Scientist: The target is a bacterial DUF2283 domain-containing protein: MVNNKIYLKVSEDDPDVAYLYLPGHPGERKENIIKAQIRLYDIIKNYKGPDIYLDIDQKDNVIGIEILG

The starting minibinder is: GVEIKDKKELKALKKALGLDEDSPNFQYPKPKNGIVIRFTKVTKNKKGKYNARLVVRNLNDSDFPGKYKKVTFTLKEAKKLMKDVKKEYGVQ

Here is the predicted structure of the unmutated complex.
Amino acid sequence: MVNNKIYLKVSEDDPDVAYLYLPGHPGERKENIIKAQIRLYDIIKNYKGPDIYLDIDQKDNVIGIEILG
Amino acid sequence: GVEIKDKKELKALKKALGLDEDSPNFQYPKPKNGIVIRFTKVTKNKKGKYNARLVVRNLNDSDFPGKYKKVTFTLKEAKKLMKDVKKEYGVQ
């Protein structure tokens, strides 16, 4: 269930969108897994990368990265 | 499409979509049941229509199937677009 490795999955909806699973990501659907998303543009001044959201769990771990190319 | 820098135009668009007018992000402010609706890559084309990537995430679903859809709409169409999105994803 829990993924021990870093894994990238490209969206079937949009090939410019991907999700990076980080170690400890629970994988399967569970309630209240993600407490918040943090947008990289909101925390890095003059950020020049793709639009990125960090998925934050209830213990404040970053468990996944949503990449919106 | 051209990035929208006019603060009054951004506020009007956010209002038409039912979003928080004062937020820097195009996101529905109070997701129900962990469902997030937001718009990214918001631009305006030469015909005066808005283009965006509609993003729907279920924050209670740790797997990756967000829904990502390109949408084109006018200011007049924004309210109906958002109503239709809410209905499709069970937010209303």

Colleague: All structures and binding effects here are computed predictions, not laboratory measurements.

Scientist: Is V36Y/F64V/G66N likely to make the binder stickier?

Colleague: No, likely less sticky. Binder F64 lies against target K9, S11, A18, Y19 and Y21, whereas valine reaches only Y19. Positions 36 and 66 make little contact either way, so losing the ring is a plausible cause.

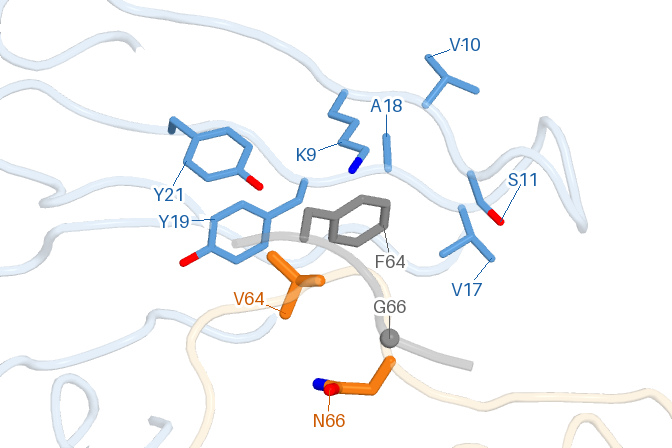
F64V and G66N near target K9, Y19 and Y21, with old side chains gray, new ones orange and target residues blue. Each close-up shows one of several predicted models, with close polar atoms joined by dashes; a bond that most other predictions lack is treated as absent in the text.

Scientist: Does the R53K/Y68E variant retain less affinity than the starting design?

Colleague: Yes, it is predicted to retain less, and has no reliable pose. Originally, binder R53 pairs with target D14, while binder Y68 rests on target S11, D13, V17 and L68. Glutamate may be unwelcome among those acids.

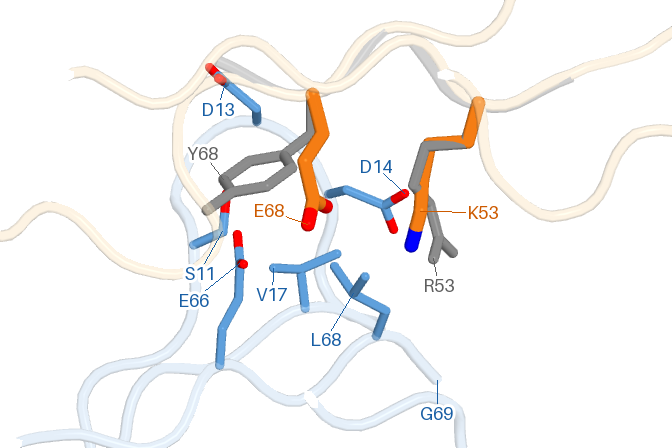
Y68E and R53K near target D13, D14 and V17, with the variant laid onto the earlier pose.

Scientist: Does K41E/L59A/K67E leave binding intact?

Colleague: No, it is predicted to impair binding, and the pose is again uncertain. Alanine trims binder L59, which nestles against target I34 and Q37. Both lysine replacements also reverse charge against an acid-rich target, so either kind of change could contribute.

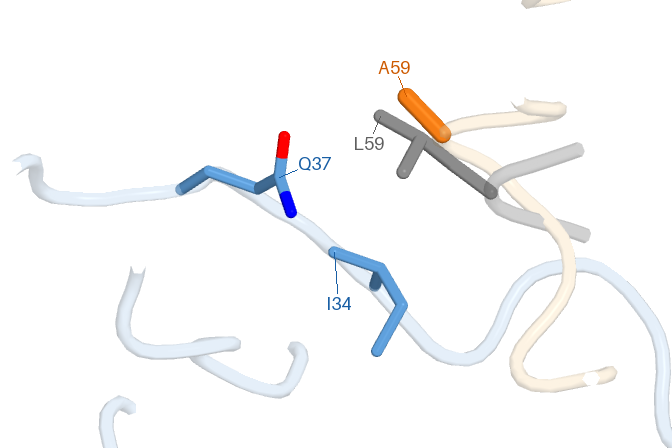
L59A beside target I34 and Q37.

Scientist: Does R38Y/R57K/L59F/Y68E enhance binding?

Colleague: No, predicted binding falls sharply, with no dependable pose. In the starting design, binder strand residues R38 and R57 both form salt bridges to target E66, and R57 also reaches target D55. Disturbing that network may be costly, though the leucine and tyrosine contacts are altered too.

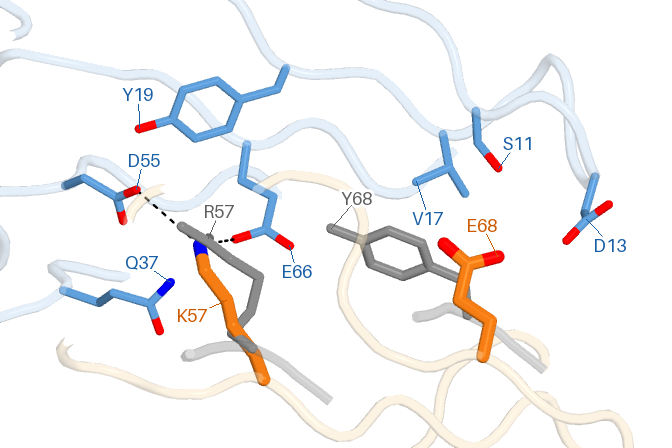
Y68E and R57K near target D13, D55 and E66.

Scientist: Can you tell me whether N25Y/Q27R/D61L improves affinity?

Colleague: Yes, predicted affinity improves, making this the current lead. The pose shifts. Binder loop residue 25 trades hydrogen bonds with target R39 and D42 for packing on target Y41, P50 and D51, plus a hydrogen bond to the G49 backbone. Binder 27, previously unengaged, meets target Y53 and, despite their shared charge, R39. Binder L61 settles against target R29. The added packing may explain the gain.

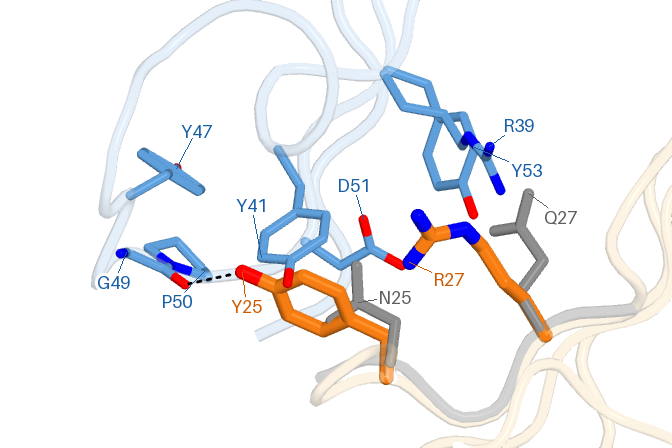
N25Y and Q27R near target R39, Y41, P50 and Y53, with the old binder laid onto the new pose.

Scientist: Is adding Y28E/P29R/R53N/K67R likely to make that lead stickier?

Colleague: Yes, likely stickier, and it becomes the current lead. Binder positions 28 and 29, previously without stable contacts, now hydrogen-bond to target R39 through their backbones, so loop shape may be what matters. Binder 53 swaps its salt bridge with target D14 for a hydrogen bond, and 67 stays uninvolved.

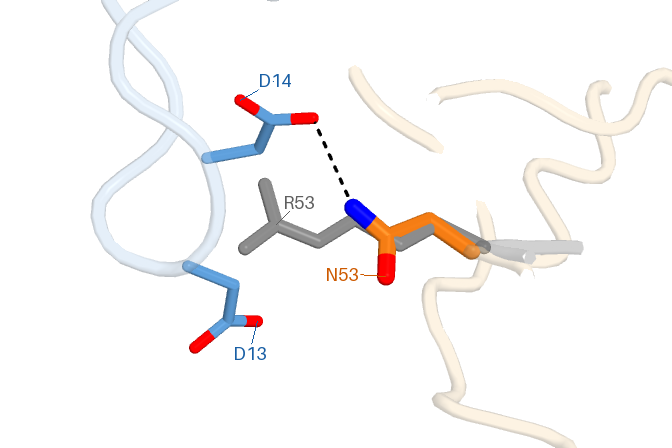
R53N beside target D13 and D14.

Scientist: Does Y25Q/R27A/R38V retain less affinity than the current lead?

Colleague: Yes, much less, by prediction. Binder Q25 loses target P50 and G49. Alanine at 27 gives up the salt bridges arginine makes in this lead with target D42 and D51, and valine at 38 gives up the one with target E66. These combined losses probably account for the drop.

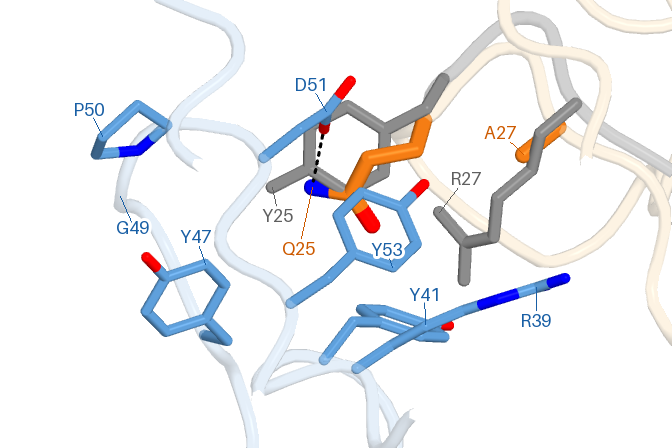
Y25Q and R27A near target R39, Y41, P50 and D51.

Scientist: Does Y25M/R38M/F64W/Y68F leave binding intact?

Colleague: No, it severely impairs modelled binding. Binder W64 touches more of the target than phenylalanine does and hydrogen-bonds to target E66. But binder M25 loses target Y41 and P50, M38 cannot form a salt bridge, and F68 only grazes the target. Extra contact at one site apparently cannot compensate.

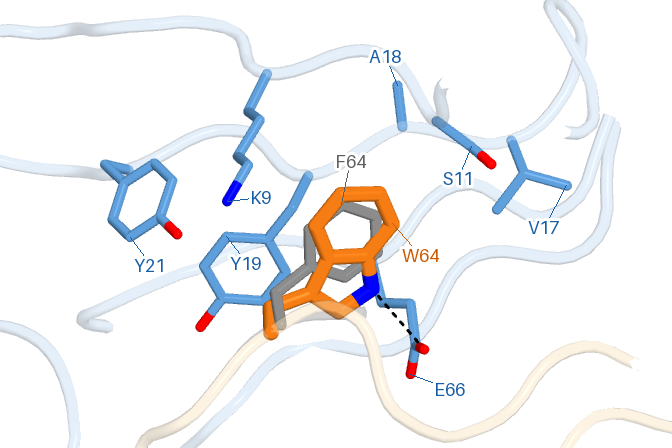
F64W among target K9, S11, Y19 and E66.

Scientist: Does Y25F/N53D enhance binding?

Colleague: No, it reduces predicted binding. Binder F25 keeps the ring packing but lacks the hydroxyl to bond with target G49's backbone. Binder D53 replaces a hydrogen bond to target D14 with like charges in close proximity. Either could be responsible.

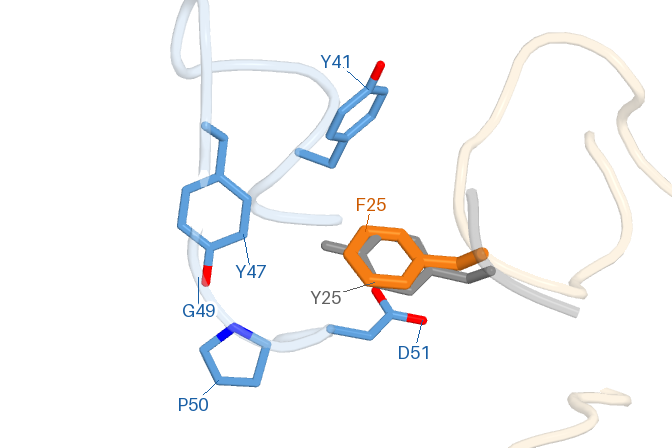
Y25F near target Y41, G49, P50 and D51.

Scientist: Can you tell me whether V36S/P65N improves affinity?

Colleague: Yes, computed affinity improves, and this is now the current lead. Binder V36 only brushes target Q37, and neither new residue holds a contact. Elsewhere, binder R27, R57 and L61 gain packing on target D51, Y19 and R29, respectively. The effect may be indirect, as the mutated residues' own contacts don't explain it.

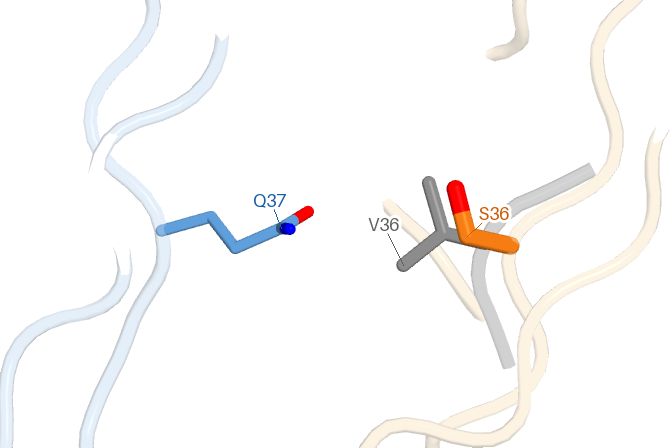
V36S beside target Q37.

Scientist: Is L61S/D63E/Y68E likely to make the binder stickier?

Colleague: No, likely less sticky. Binder positions 61 and 63 both loosen their hold on target R29, and 63 loses its hydrogen bond to that residue's backbone. Binder E68 gains a hydrogen bond to target S11 but brings negative charge close to target D13, which may add to the cost.

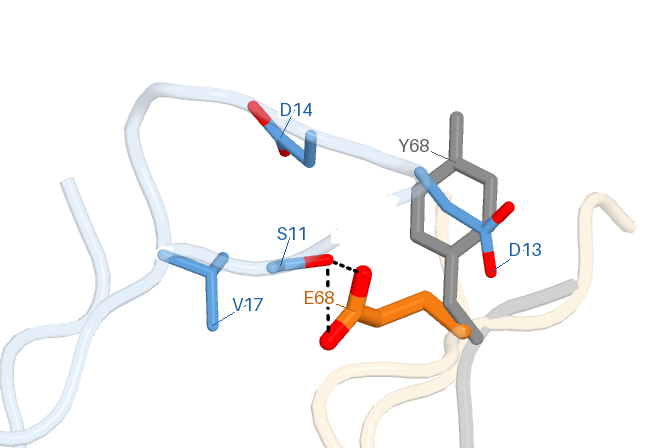
Y68E near target S11, D13, D14 and V17.

Scientist: Does R27G/R38Q/R57L/Y68I retain less affinity than the current lead?

Colleague: Yes, it is expected to retain far less, and no trustworthy pose emerges. The mutations remove the arginines that pair with target D51, D55 and E66, along with the ring resting on target D13 and D14. Lost charge complementarity is a likely reason.

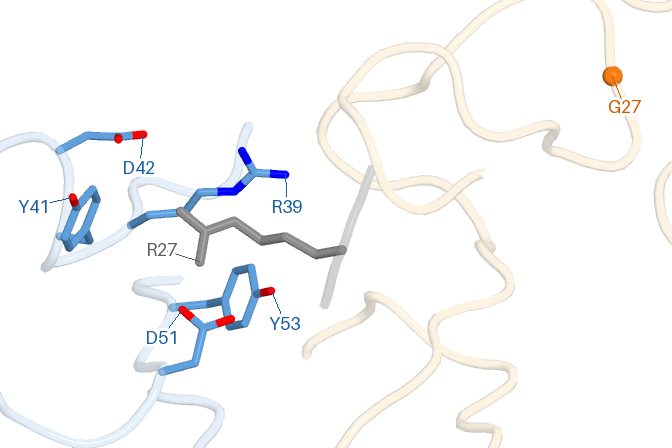
R27G near target R39 and D51, with the variant laid onto the earlier pose.

Scientist: Does Y25N/R27T/L61P leave binding intact?

Colleague: No, predicted binding suffers badly. Binder N25 keeps only target D51 from tyrosine's partners. Binder T27 hydrogen-bonds to target Y53 but loses the D51 salt bridge. Binder P61 still touches target R29, yet its neighbours lose backbone bonds to target N32 and H25, perhaps because proline constrains the loop.

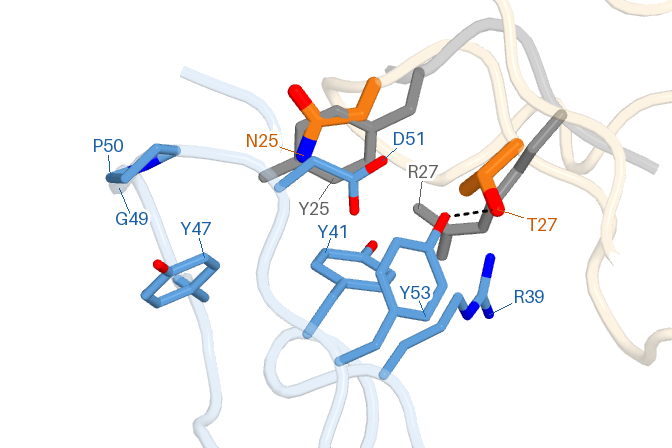
R27T and Y25N near target R39, Y41, D51 and Y53.

Scientist: Does N60F/S62N enhance binding?

Colleague: No, it greatly reduces modelled binding. Binder F60 keeps the backbone bond to target N32 and adds packing. However, binder S62 hydrogen-bonds with target H25, G27 and K30, and asparagine keeps only the G27 bond. A small serine may fit this target loop better, though it is never changed alone.

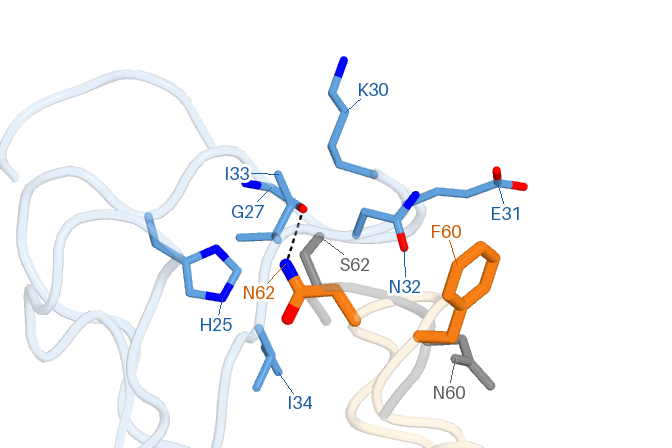
S62N and N60F near target H25, G27, K30 and N32.

Scientist: Can you tell me whether R27S/V85I improves affinity?

Colleague: No, predicted affinity drops. Binder S27 hydrogen-bonds to target R39 and Y53, but the salt bridge to target D51 goes, as do the backbone bonds from binder 28 and 29 to target R39. Binder helix position 85 has no lasting target contact, making the arginine's loss the likelier cause.

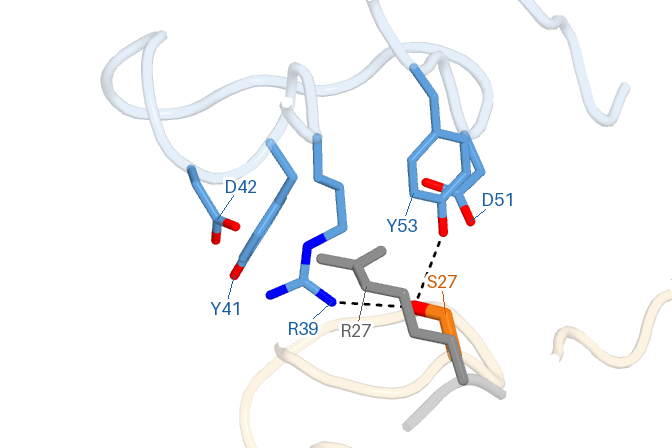
R27S near target R39, D51 and Y53.

Scientist: Is S36V/N45D/K76A likely to make the binder stickier?

Colleague: No, likely less sticky. The restored binder V36 just skims target Q37, and positions 45 and 76 have no steady partners before or after. Binder R27 loses target D51 and binder R57 loses target Y19, suggesting an indirect effect that no single mutation can be assigned.

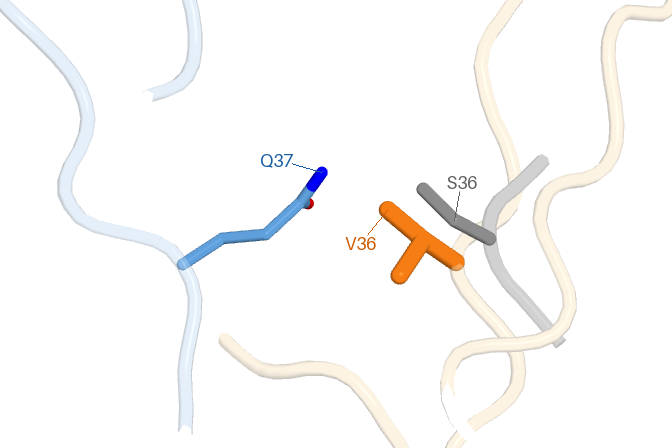
S36V beside target Q37.

Scientist: Which design comes out best overall?

Colleague: The lead from the V36S/P65N round, which also carries N25Y/Q27R/D61L and Y28E/P29R/R53N/K67R. It is predicted to bind far better than the start, with a confidently modelled interface.

Its sequence is: GVEIKDKKELKALKKALGLDEDSPYFRERKPKNGISIRFTKVTKNKKGKYNANLVVRNLNLSDFNGRYKKVTFTLKEAKKLMKDVKKEYGVQ

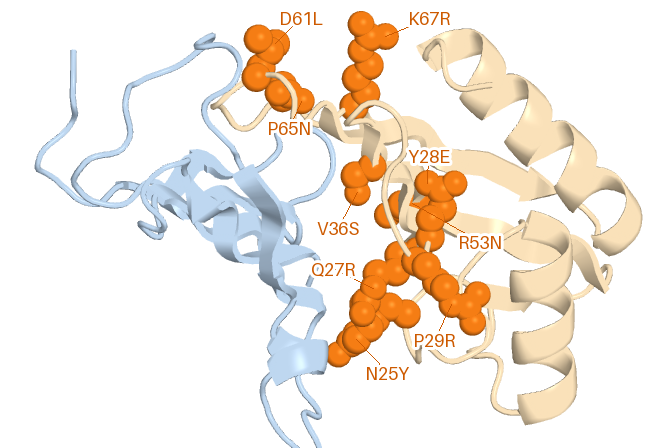
The whole final complex, with the target pale blue, the binder pale orange and side chains that differ from the start as orange spheres.

Scientist: So what does this target want from a binder?

Colleague: The predictions favor arginines at binder 27, 38 and 57 to meet target D51, E66 and D55, with binder K41 and N53 facing target D14. They favor tyrosine at binder 25 against target Y41 and P50, phenylalanine at 64 around target Y19, and tyrosine at 68 beside target D13.

Backbone bonding also appears important: binder 28 and 29 hold target R39, while binder N60 and the small S62 grip the target loop from H25 to I33. Leucines at binder 59 and 61 supply packing, and serine at 36 may help indirectly.

The predictions disfavor stripping those arginines, shrinking the aromatic rings, enlarging binder 62, or placing acids at binder 53 and 68 near the target's aspartates. Since every round combines mutations, each single-position preference remains an inference.